# Nanobody mutations against a DUF3887 domain

The target is a DUF3887 domain-containing protein from Mycobacteriaceae.

Target sequence: MLPDQVALATLDEIVRGDYPAAAADFNPTMQSLLPTQALQQSWDLYQQVFGAYQSHGVPENIQRGDVTVVNVPLQMTRRPGQFRLSVQPDGTVASLTFLKEGVPVP

Starting nanobody, numbered sequentially along the chain: DVQLVESGGGLVQPGGSLRLSCAASESIFRFPIMAWYRQGPGEQRELVAVISPTLGTLYADSVKGRFTISRDNAKNMVYLLMSNLRPEDTAVYYCNRNGKPPWGQGTQVTVSS

Backbone model:
């Protein structure tokens, strides 16, 4: 699956509340650091700050060595945000963040 | 089974600063999300700041640019540095890991001229 397809599928699963599905492609380190309960908490807290999810924009892919960083703009009811996912060459997810608008890729 | 104890509150003039501390009874390394909440007189408890690997640091609009959350896993501490305090910041402040009971006693911050 292409990196932006991984990111959009993961976002859809989070939005639907299917956190086990959203975590299915996490690499082993990510599975240990971000169990599904913690992923759910992160999304809930993000929405407390940014408001309820409304829609997403067009993904942007940024190559960082072997890893593809996918930025997905988020429209939320209070202010816009970003969903950021790093995809390894084997198709697994190495990082996942919910960010404010305008945070640059390191 | 983690006990969280808030401290560092007090009476301060507008424009002043305070640093709140949250001490954990055991390692907080296992809890990736830590947050500060506050409850003002006659108000509902509200989220103030969050720190986590997935969120970085996030702040409520009312405190953005004035408050800084941080954590020290080696010392089992979470901090809230509050600057440029306003009367509207008067509240009991709580640290918590999931936004649900049990809550600690909190620490009172009072900002008055």
């Amino acid at each position: 699956m292409l990196p932006d397809q991984v990111a959009l599928a993961t976002l859809d699963e989070i939005v639907r509340g299917d956190y086990p599905a959203a975590a299915a492609d996490f690499n082993p380190t990510m599975q240990s650091l971000l169990p599904t309960q913690a992923l759910q908490q992160s999304w809930d807290l993000y929405q407390q700050v940014f408001g309820a999810y409304q829609s997403h924009g067009v993904p942007e892919n940024i190559q960082r060595g072997d890893v593809t960083v996918v930025n997905v703009p988020l429209q939320m009811t209070r202010r816009p945000g970003q969903f950021r996912l790093s995809v390894q060459p084997d198709g697994t997810v190495a990082s996942l963040t919910f960010l404010k608008e305008g945070v640059p890729v390191p | 089974d983690v006990q969280l104890v808030e401290s560092g509150g007090g009476l301060v003039q507008p424009g002043g600063s305070l640093r709140l501390s949250c001490a954990a009874s055991e390692s907080i390394f296992r809890f990736p999300i830590m947050a500060w909440y506050r409850q003002g007189p006659g108000e509902q408890r509200e989220l103030v700041a969050v720190i986590s690997p997935t969120l970085g640091t996030l702040y409520a609009d009312s405190v953005k640019g004035r408050f800084t959350i941080s954590r020290d896993n080696a010392k089992n501490m979470v901090y809230l540095l509050m600057s440029n305090l306003r009367p509207e910041d008067t509240a009991v402040y709580y640290c918590n890991r999931n936004g649900k009971p049990p809550w600690g006693q909190g620490t009172q911050v009072t900002v008055s001229s």

Every structure and binding effect described here is a computed prediction, not a measurement.

## P53K

Binder P53, in CDR2, only grazes target T97. For the P53K variant, the predicted binding affinity declines sharply, and the starting design stays as the template. The candidate has no reliable binding pose. A long, charged lysine may be hard to accommodate beside this largely nonpolar part of the target.

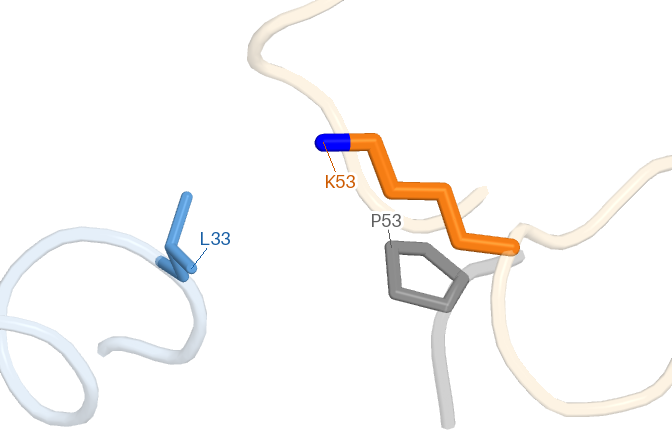
P53K near target L33, with the old side chain in gray, the new one in orange and target residues in blue. Only one of the repeated predictions is pictured each time, with dashes for its possible hydrogen bonds; the text counts only contacts that most of the models share.

## L58V + N98F

Binder L58 in CDR2 packs against target Y46 and F50, while binder N98 in CDR3 brushes target Q41. Looking at L58V + N98F, the computed binding verdict is unfavorable, and the template stands. No dependable pose emerges. Valine may be too short to reach the aromatic pair, though the added phenylalanine could also be responsible.

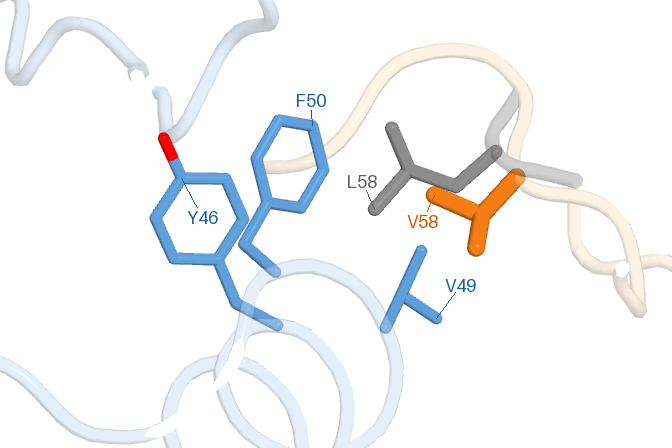
L58V beside target Y46, V49 and F50.

## T54A + G99P

Binder T54 in CDR2 rests against target L34 and L96, hydrogen-bonds to target S42 and makes a backbone-to-backbone hydrogen bond with target F98. Binder G99 in CDR3 has no lasting contact. Once T54A + G99P is introduced, the modelled interaction strengthens, and this candidate becomes the template.

A54 keeps the backbone bond and packs against target L34 and F98, giving up the S42 bond and L96 packing. P99 grazes target Q41, and binder I33 loses its packing with target S42. A methyl group may suit this nonpolar spot better than threonine, or proline may steady CDR3; the two effects cannot be separated.

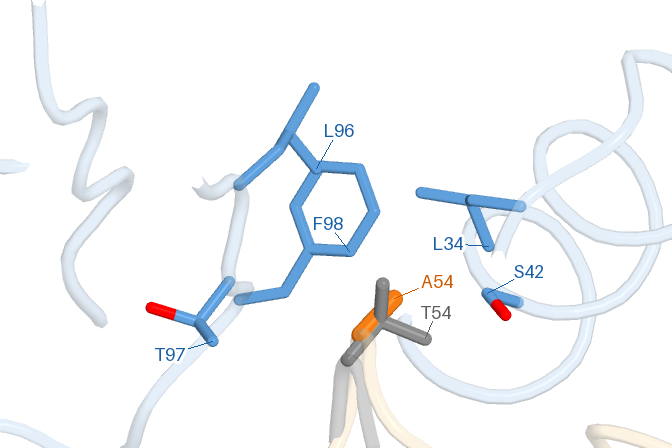
T54A among target L34, S42, L96, T97 and F98.

## Y59L

Binder Y59, in CDR2, makes only glancing contact with target V49. Y59L seems to leave predicted affinity intact and is not carried forward. Leucine touches V49 just as lightly, and binder I33 regains target S42. The aromatic ring apparently contributes little at this edge of the interface.

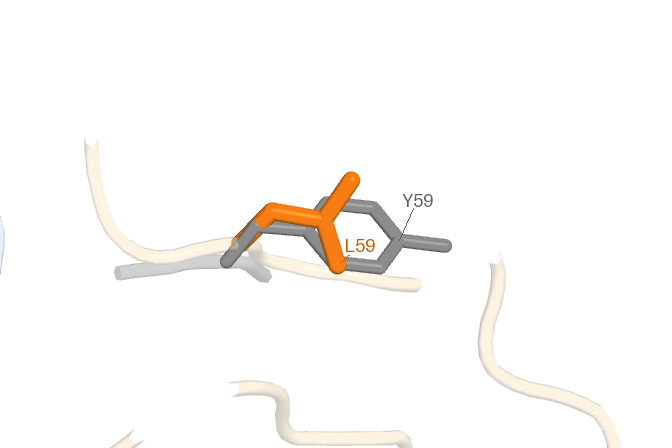
Y59L, with no target residue close enough to draw.

## V50S

Binder V50 in CDR2 sits against L45 on a target helix. For the V50S variant, the computed affinity declines, so valine stays. Serine hardly reaches L45. Being smaller and polar, it probably leaves some of that leucine's hydrophobic surface uncovered.

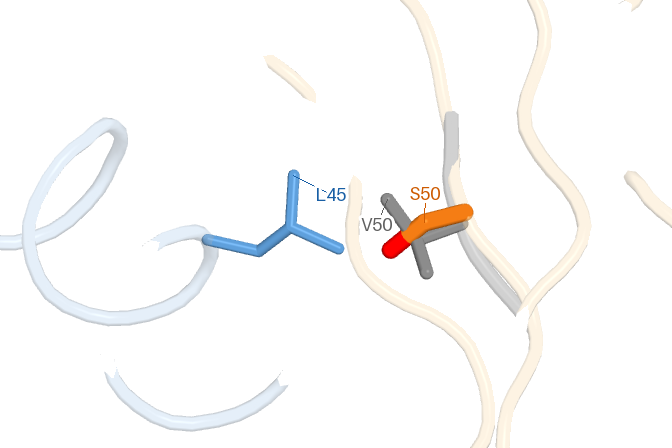
V50S beside target L45.

## S52M + L58K

Binder S52 in CDR2 lightly touches target S42, and binder L58 now packs against target Y46, V49 and F50. Looking at S52M + L58K, the predicted verdict is strongly unfavorable, and neither mutation is kept. The complex cannot be modelled with confidence. Methionine may crowd position 52, while lysine would bring a charge onto a hydrophobic patch; either could account for the loss.

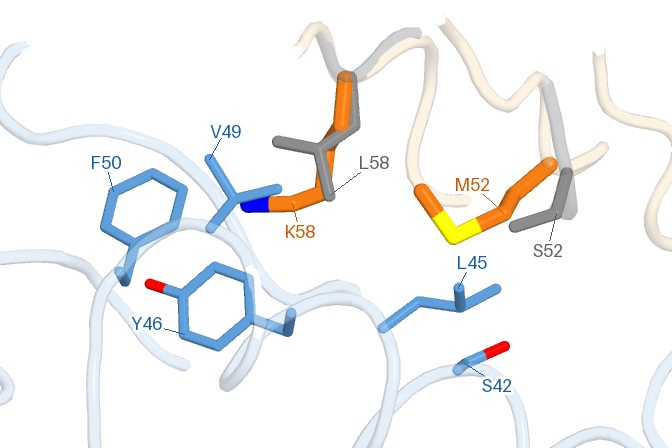
S52M + L58K laid onto the template's pose, with target S42, L45, Y46, V49 and F50.

## A54K + L55I

Binder A54 contacts target L34 and F98, and its CDR2 neighbor L55 nestles among target S42, L45, Y46 and F98. Once A54K + L55I is introduced, the modelled interaction weakens greatly, leaving the template unchanged. The binder finds no convincing placement. Lysine may be too large and charged for the site, and isoleucine, which branches closer to the backbone, may fit leucine's space poorly.

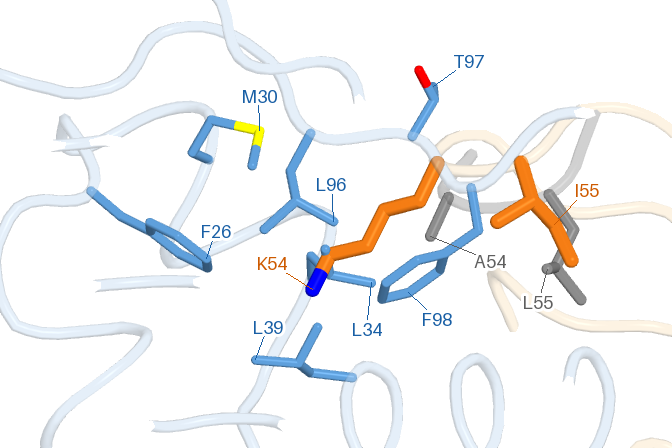
A54K + L55I laid onto the template's pose, with target F26, M30, L34, L39, L96, T97 and F98.

## I33S + S52K + A54I

Binder I33 in CDR1 lies against target A38 and Q41. Binder S52 skims target S42, and binder A54 meets target L34 and F98. I33S + S52K + A54I seems to diminish predicted affinity severely and is discarded. With no trustworthy pose, the cause is uncertain: the candidate both removes a nonpolar CDR1 side chain and enlarges two small CDR2 residues.

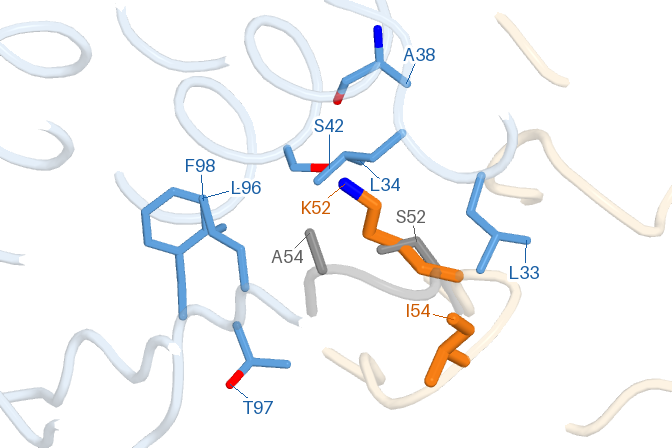
S52K and A54I laid onto the template's pose, with target L33, L34, A38, S42, L96, T97 and F98.

## P99E

Binder P99 just reaches target Q41. For the P99E variant, the predicted affinity declines, and the template keeps proline. Glutamate makes no persistent contact. So small a contact change explains little; the negative charge or an altered CDR3 shape may be involved.

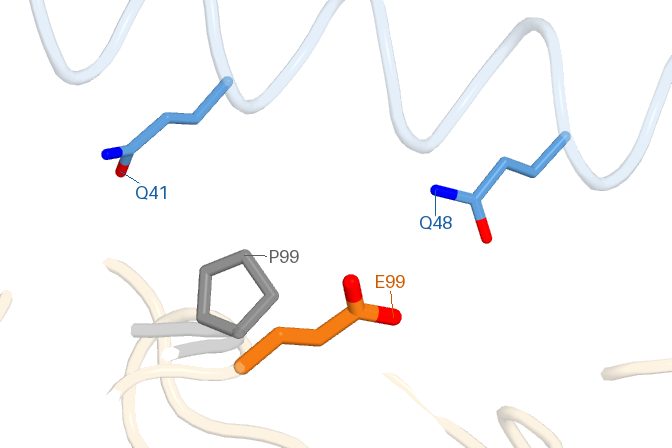
P99E near target Q41 and Q48.

## T57Q + P99A

Binder T57 in CDR2 has no steady partner on the target, and binder P99 brushes target Q41. Looking at T57Q + P99A, the computed verdict is favorable, and both mutations enter the template.

Neither new residue holds a contact, but binder I33 and N98 both gain packing against target L45. The benefit may come indirectly, from the loops settling around that leucine. Proline itself is evidently dispensable at position 99.

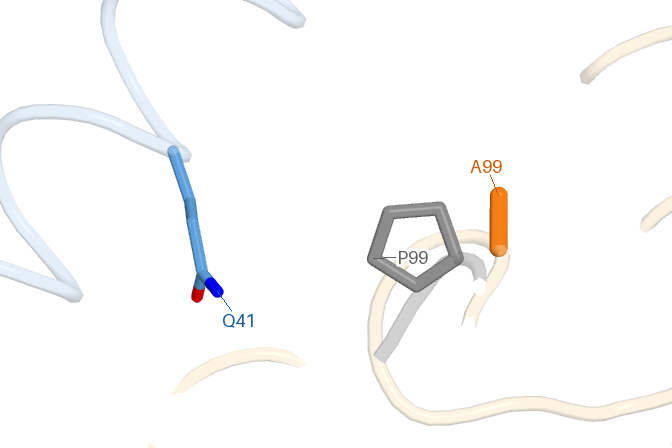
P99A near target Q41.

## S52T

Binder S52 sits at the margin of contact with target S42. Once S52T is introduced, the predicted interaction weakens drastically, and the mutation is dropped. No credible pose remains. Threonine keeps the hydroxyl and adds just one methyl group, which suggests that this position has very little room or that branching disturbs the CDR2 turn.

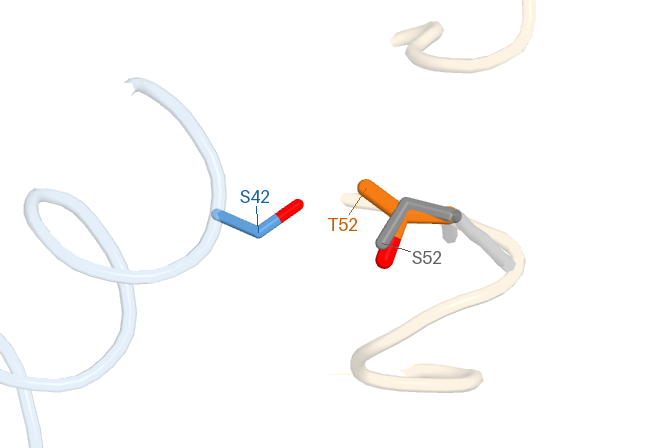
S52T beside target S42.

## L55M

Binder L55 fills the space among target S42, L45, Y46 and F98. L55M seems to diminish computed affinity markedly, so leucine remains. The modelled binding mode becomes unreliable. Methionine is also hydrophobic but is unbranched and more flexible, so this site probably depends on leucine's shape as well as its nonpolar character.

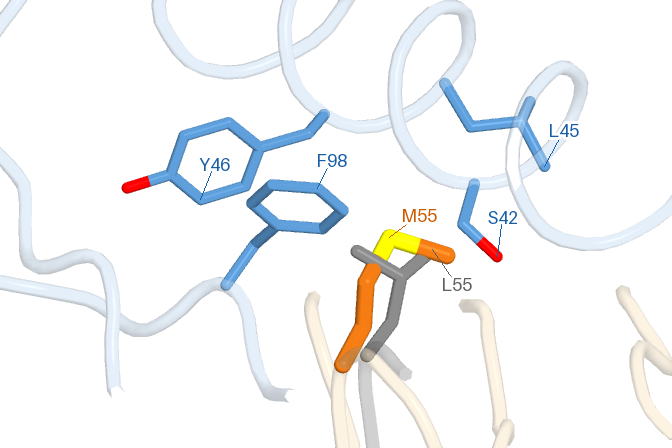
L55M among target S42, L45, Y46 and F98.

## S52A

Binder S52 still makes only faint contact with target S42. For the S52A variant, the predicted affinity improves, making it the new template.

Alanine grazes S42 as serine did, while packing is lost between binder P32 and target A38 and between binder L58 and target V49. These contacts do not explain the gain. Taken with the threonine, methionine and lysine candidates, it suggests a cramped position that needs no hydroxyl.

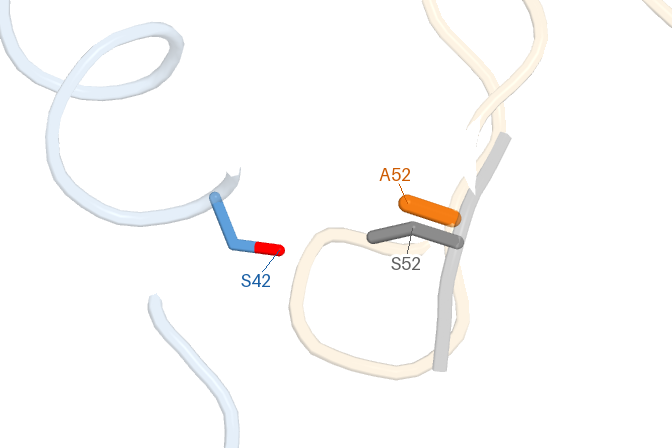
S52A beside target S42.

## P53I + A54H + N98Q

Binder P53 skims target L33, L96 and T97, binder A54 packs against target L34 and F98, and binder N98 leans on target Q41 and L45. Looking at P53I + A54H + N98Q, the modelled verdict is strongly unfavorable, and the template is retained.

H54 keeps L34 and the F98 backbone bond and adds a hydrogen bond to the target L96 backbone, but loses F98 packing. I53 no longer touches L96, and Q98 only grazes Q41. Binder I33 and L58 pick up target S42 and V49, respectively. The new contacts apparently cannot offset a poorer fit, which could stem from any of the three mutations.

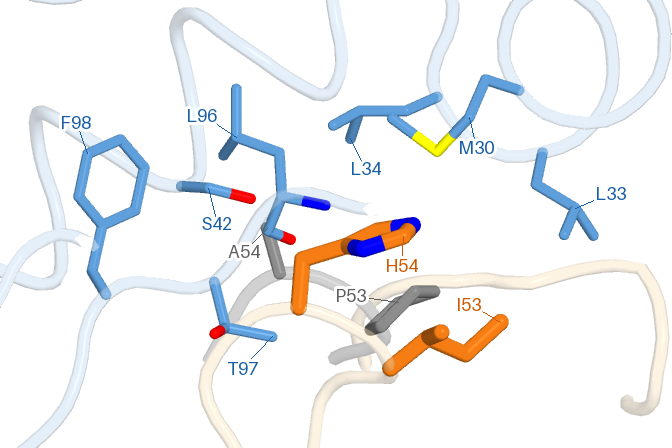
P53I and A54H with target M30, L33, L34, S42, L96, T97 and F98.

## P53V

Binder P53 lies lightly against target L33, L96 and T97. Once P53V is introduced, the predicted interaction strengthens, and valine joins the template.

V53 grazes the same residues. Binder P32 recovers target A38, while binder N98 loses target L45, so the contacts offer no clear explanation. Valine may relax the backbone constraint of proline while staying compact and nonpolar, unlike lysine.

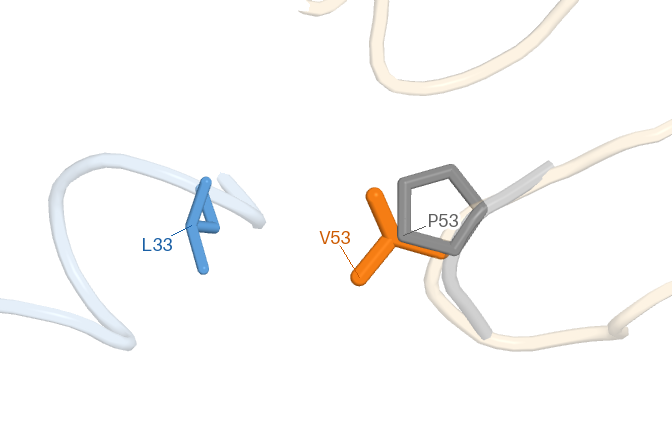
P53V near target L33.

## V53I + A54Q

Binder V53 brushes target L33, L96 and T97, next to binder A54 on target L34 and F98. V53I + A54Q seems to diminish predicted affinity substantially and is set aside.

I53 retains only a light touch on T97. Q54 keeps L34 and the backbone bond but, like histidine, loses F98 packing. Extra bulk probably shifts the loop tip, although isoleucine at 53 is never tested without a larger residue at 54.

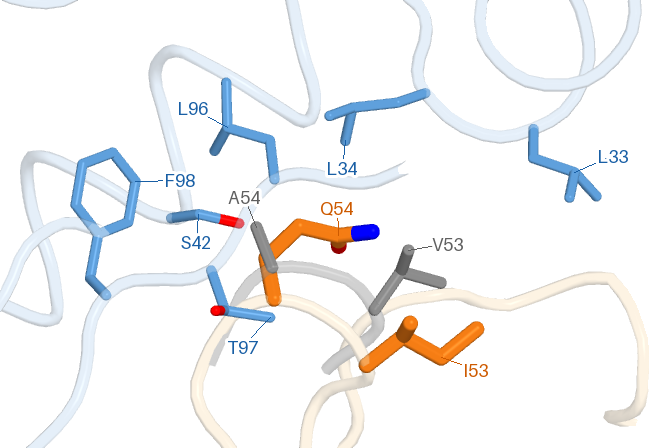
V53I + A54Q with target L33, L34, S42, L96, T97 and F98.

## A99P + K100N + P101A

Binder A99, K100 and P101, all in CDR3, have no stable target contacts. For the A99P + K100N + P101A variant, the computed affinity holds steady, and the template does not change. P99 grazes target Q41, and binder R97 gains a backbone hydrogen bond with that residue. N100 and A101 stay out of contact, consistent with a peripheral role.

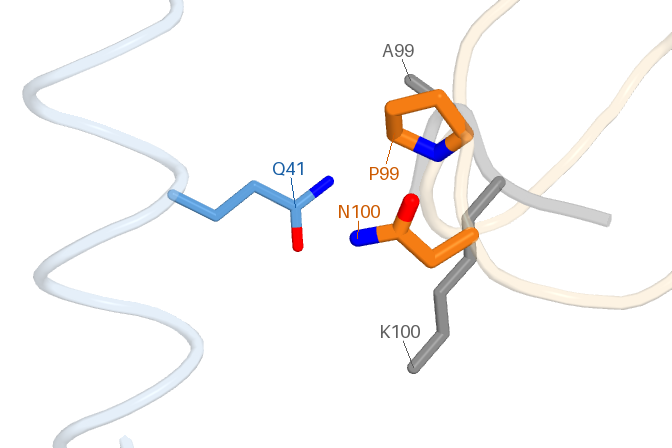
A99P and K100N near target Q41.

## F29S + K100N + P101A

Binder F29 in CDR1, like K100 and P101, does not engage the target steadily. Looking at F29S + K100N + P101A, the predicted verdict is favorable, and all three mutations are carried forward.

None of the new residues forms a lasting contact, so any effect is presumably indirect. The preceding candidate shares K100N + P101A, which hints at a role for F29S, but it also differs at position 99, leaving the credit unresolved.

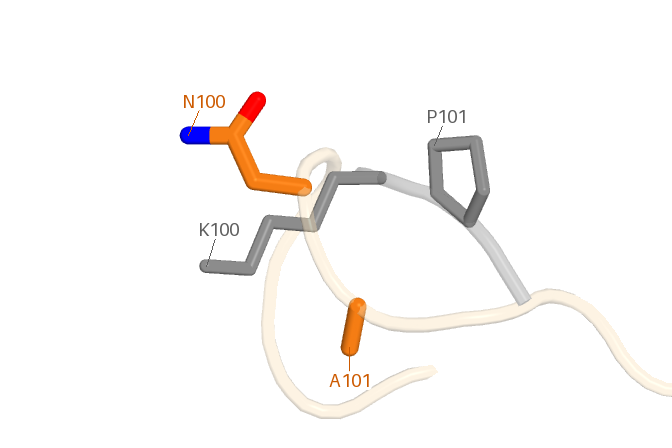
K100N and P101A, with no target residue close enough to draw.

## A54G + L55T

Binder A54 packs against target L34 and bonds to the target F98 backbone, while binder L55 contacts target S42, L45, Y46 and F98. Once A54G + L55T is introduced, the modelled interaction weakens steeply, and the template stands. No well-defined pose is found. Glycine removes a methyl group and loosens the loop, and threonine is small and polar for leucine's site, so both may contribute.

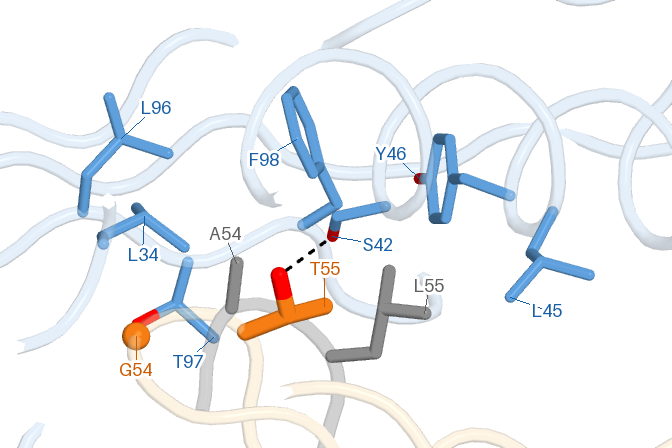
A54G + L55T laid onto the template's pose, with target L34, S42, L45, Y46, L96, T97 and F98.

## The final design

The best design carries F29S + S52A + P53V + T54A + T57Q + G99A + K100N + P101A. It is predicted to bind far better than the start, with a confidently modelled interface.

Final sequence: DVQLVESGGGLVQPGGSLRLSCAASESISRFPIMAWYRQGPGEQRELVAVIAVALGQLYADSVKGRFTISRDNAKNMVYLLMSNLRPEDTAVYYCNRNANAPWGQGTQVTVSS

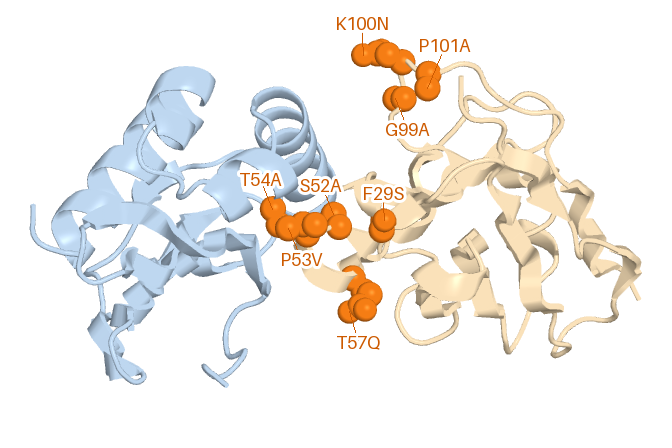
The final complex, with the target in pale blue, the binder in pale orange and side chains that differ from the start as orange spheres.

## What the target wants

The predictions favor a compact, nonpolar CDR2 tip. Binder L55 packs among target S42, L45, Y46 and F98, and even methionine substitutes poorly. Binder A54 rests on target L34 and bonds to the F98 backbone, a bond that does not by itself rescue candidates with larger residues there. Alanine is preferred at binder position 52 and valine at 53.

Around this core, the predictions favor hydrophobic cover for the target's helical surface: binder L58 on target Y46 and F50, framework L47 on target L45, valine over serine at binder position 50, and binder P32 and I33 around target A38 and Q41. Framework D61 forms salt bridges with target R78 and R79, while binder K64 places a like charge near R79; neither position is tested.

The changes to avoid, by these predictions, are added bulk at binder position 52, lysine at 53, glutamate at 99 and replacement of L55. Large residues at 54 and shorter or charged ones at 58 also look risky, though they appear only alongside other mutations.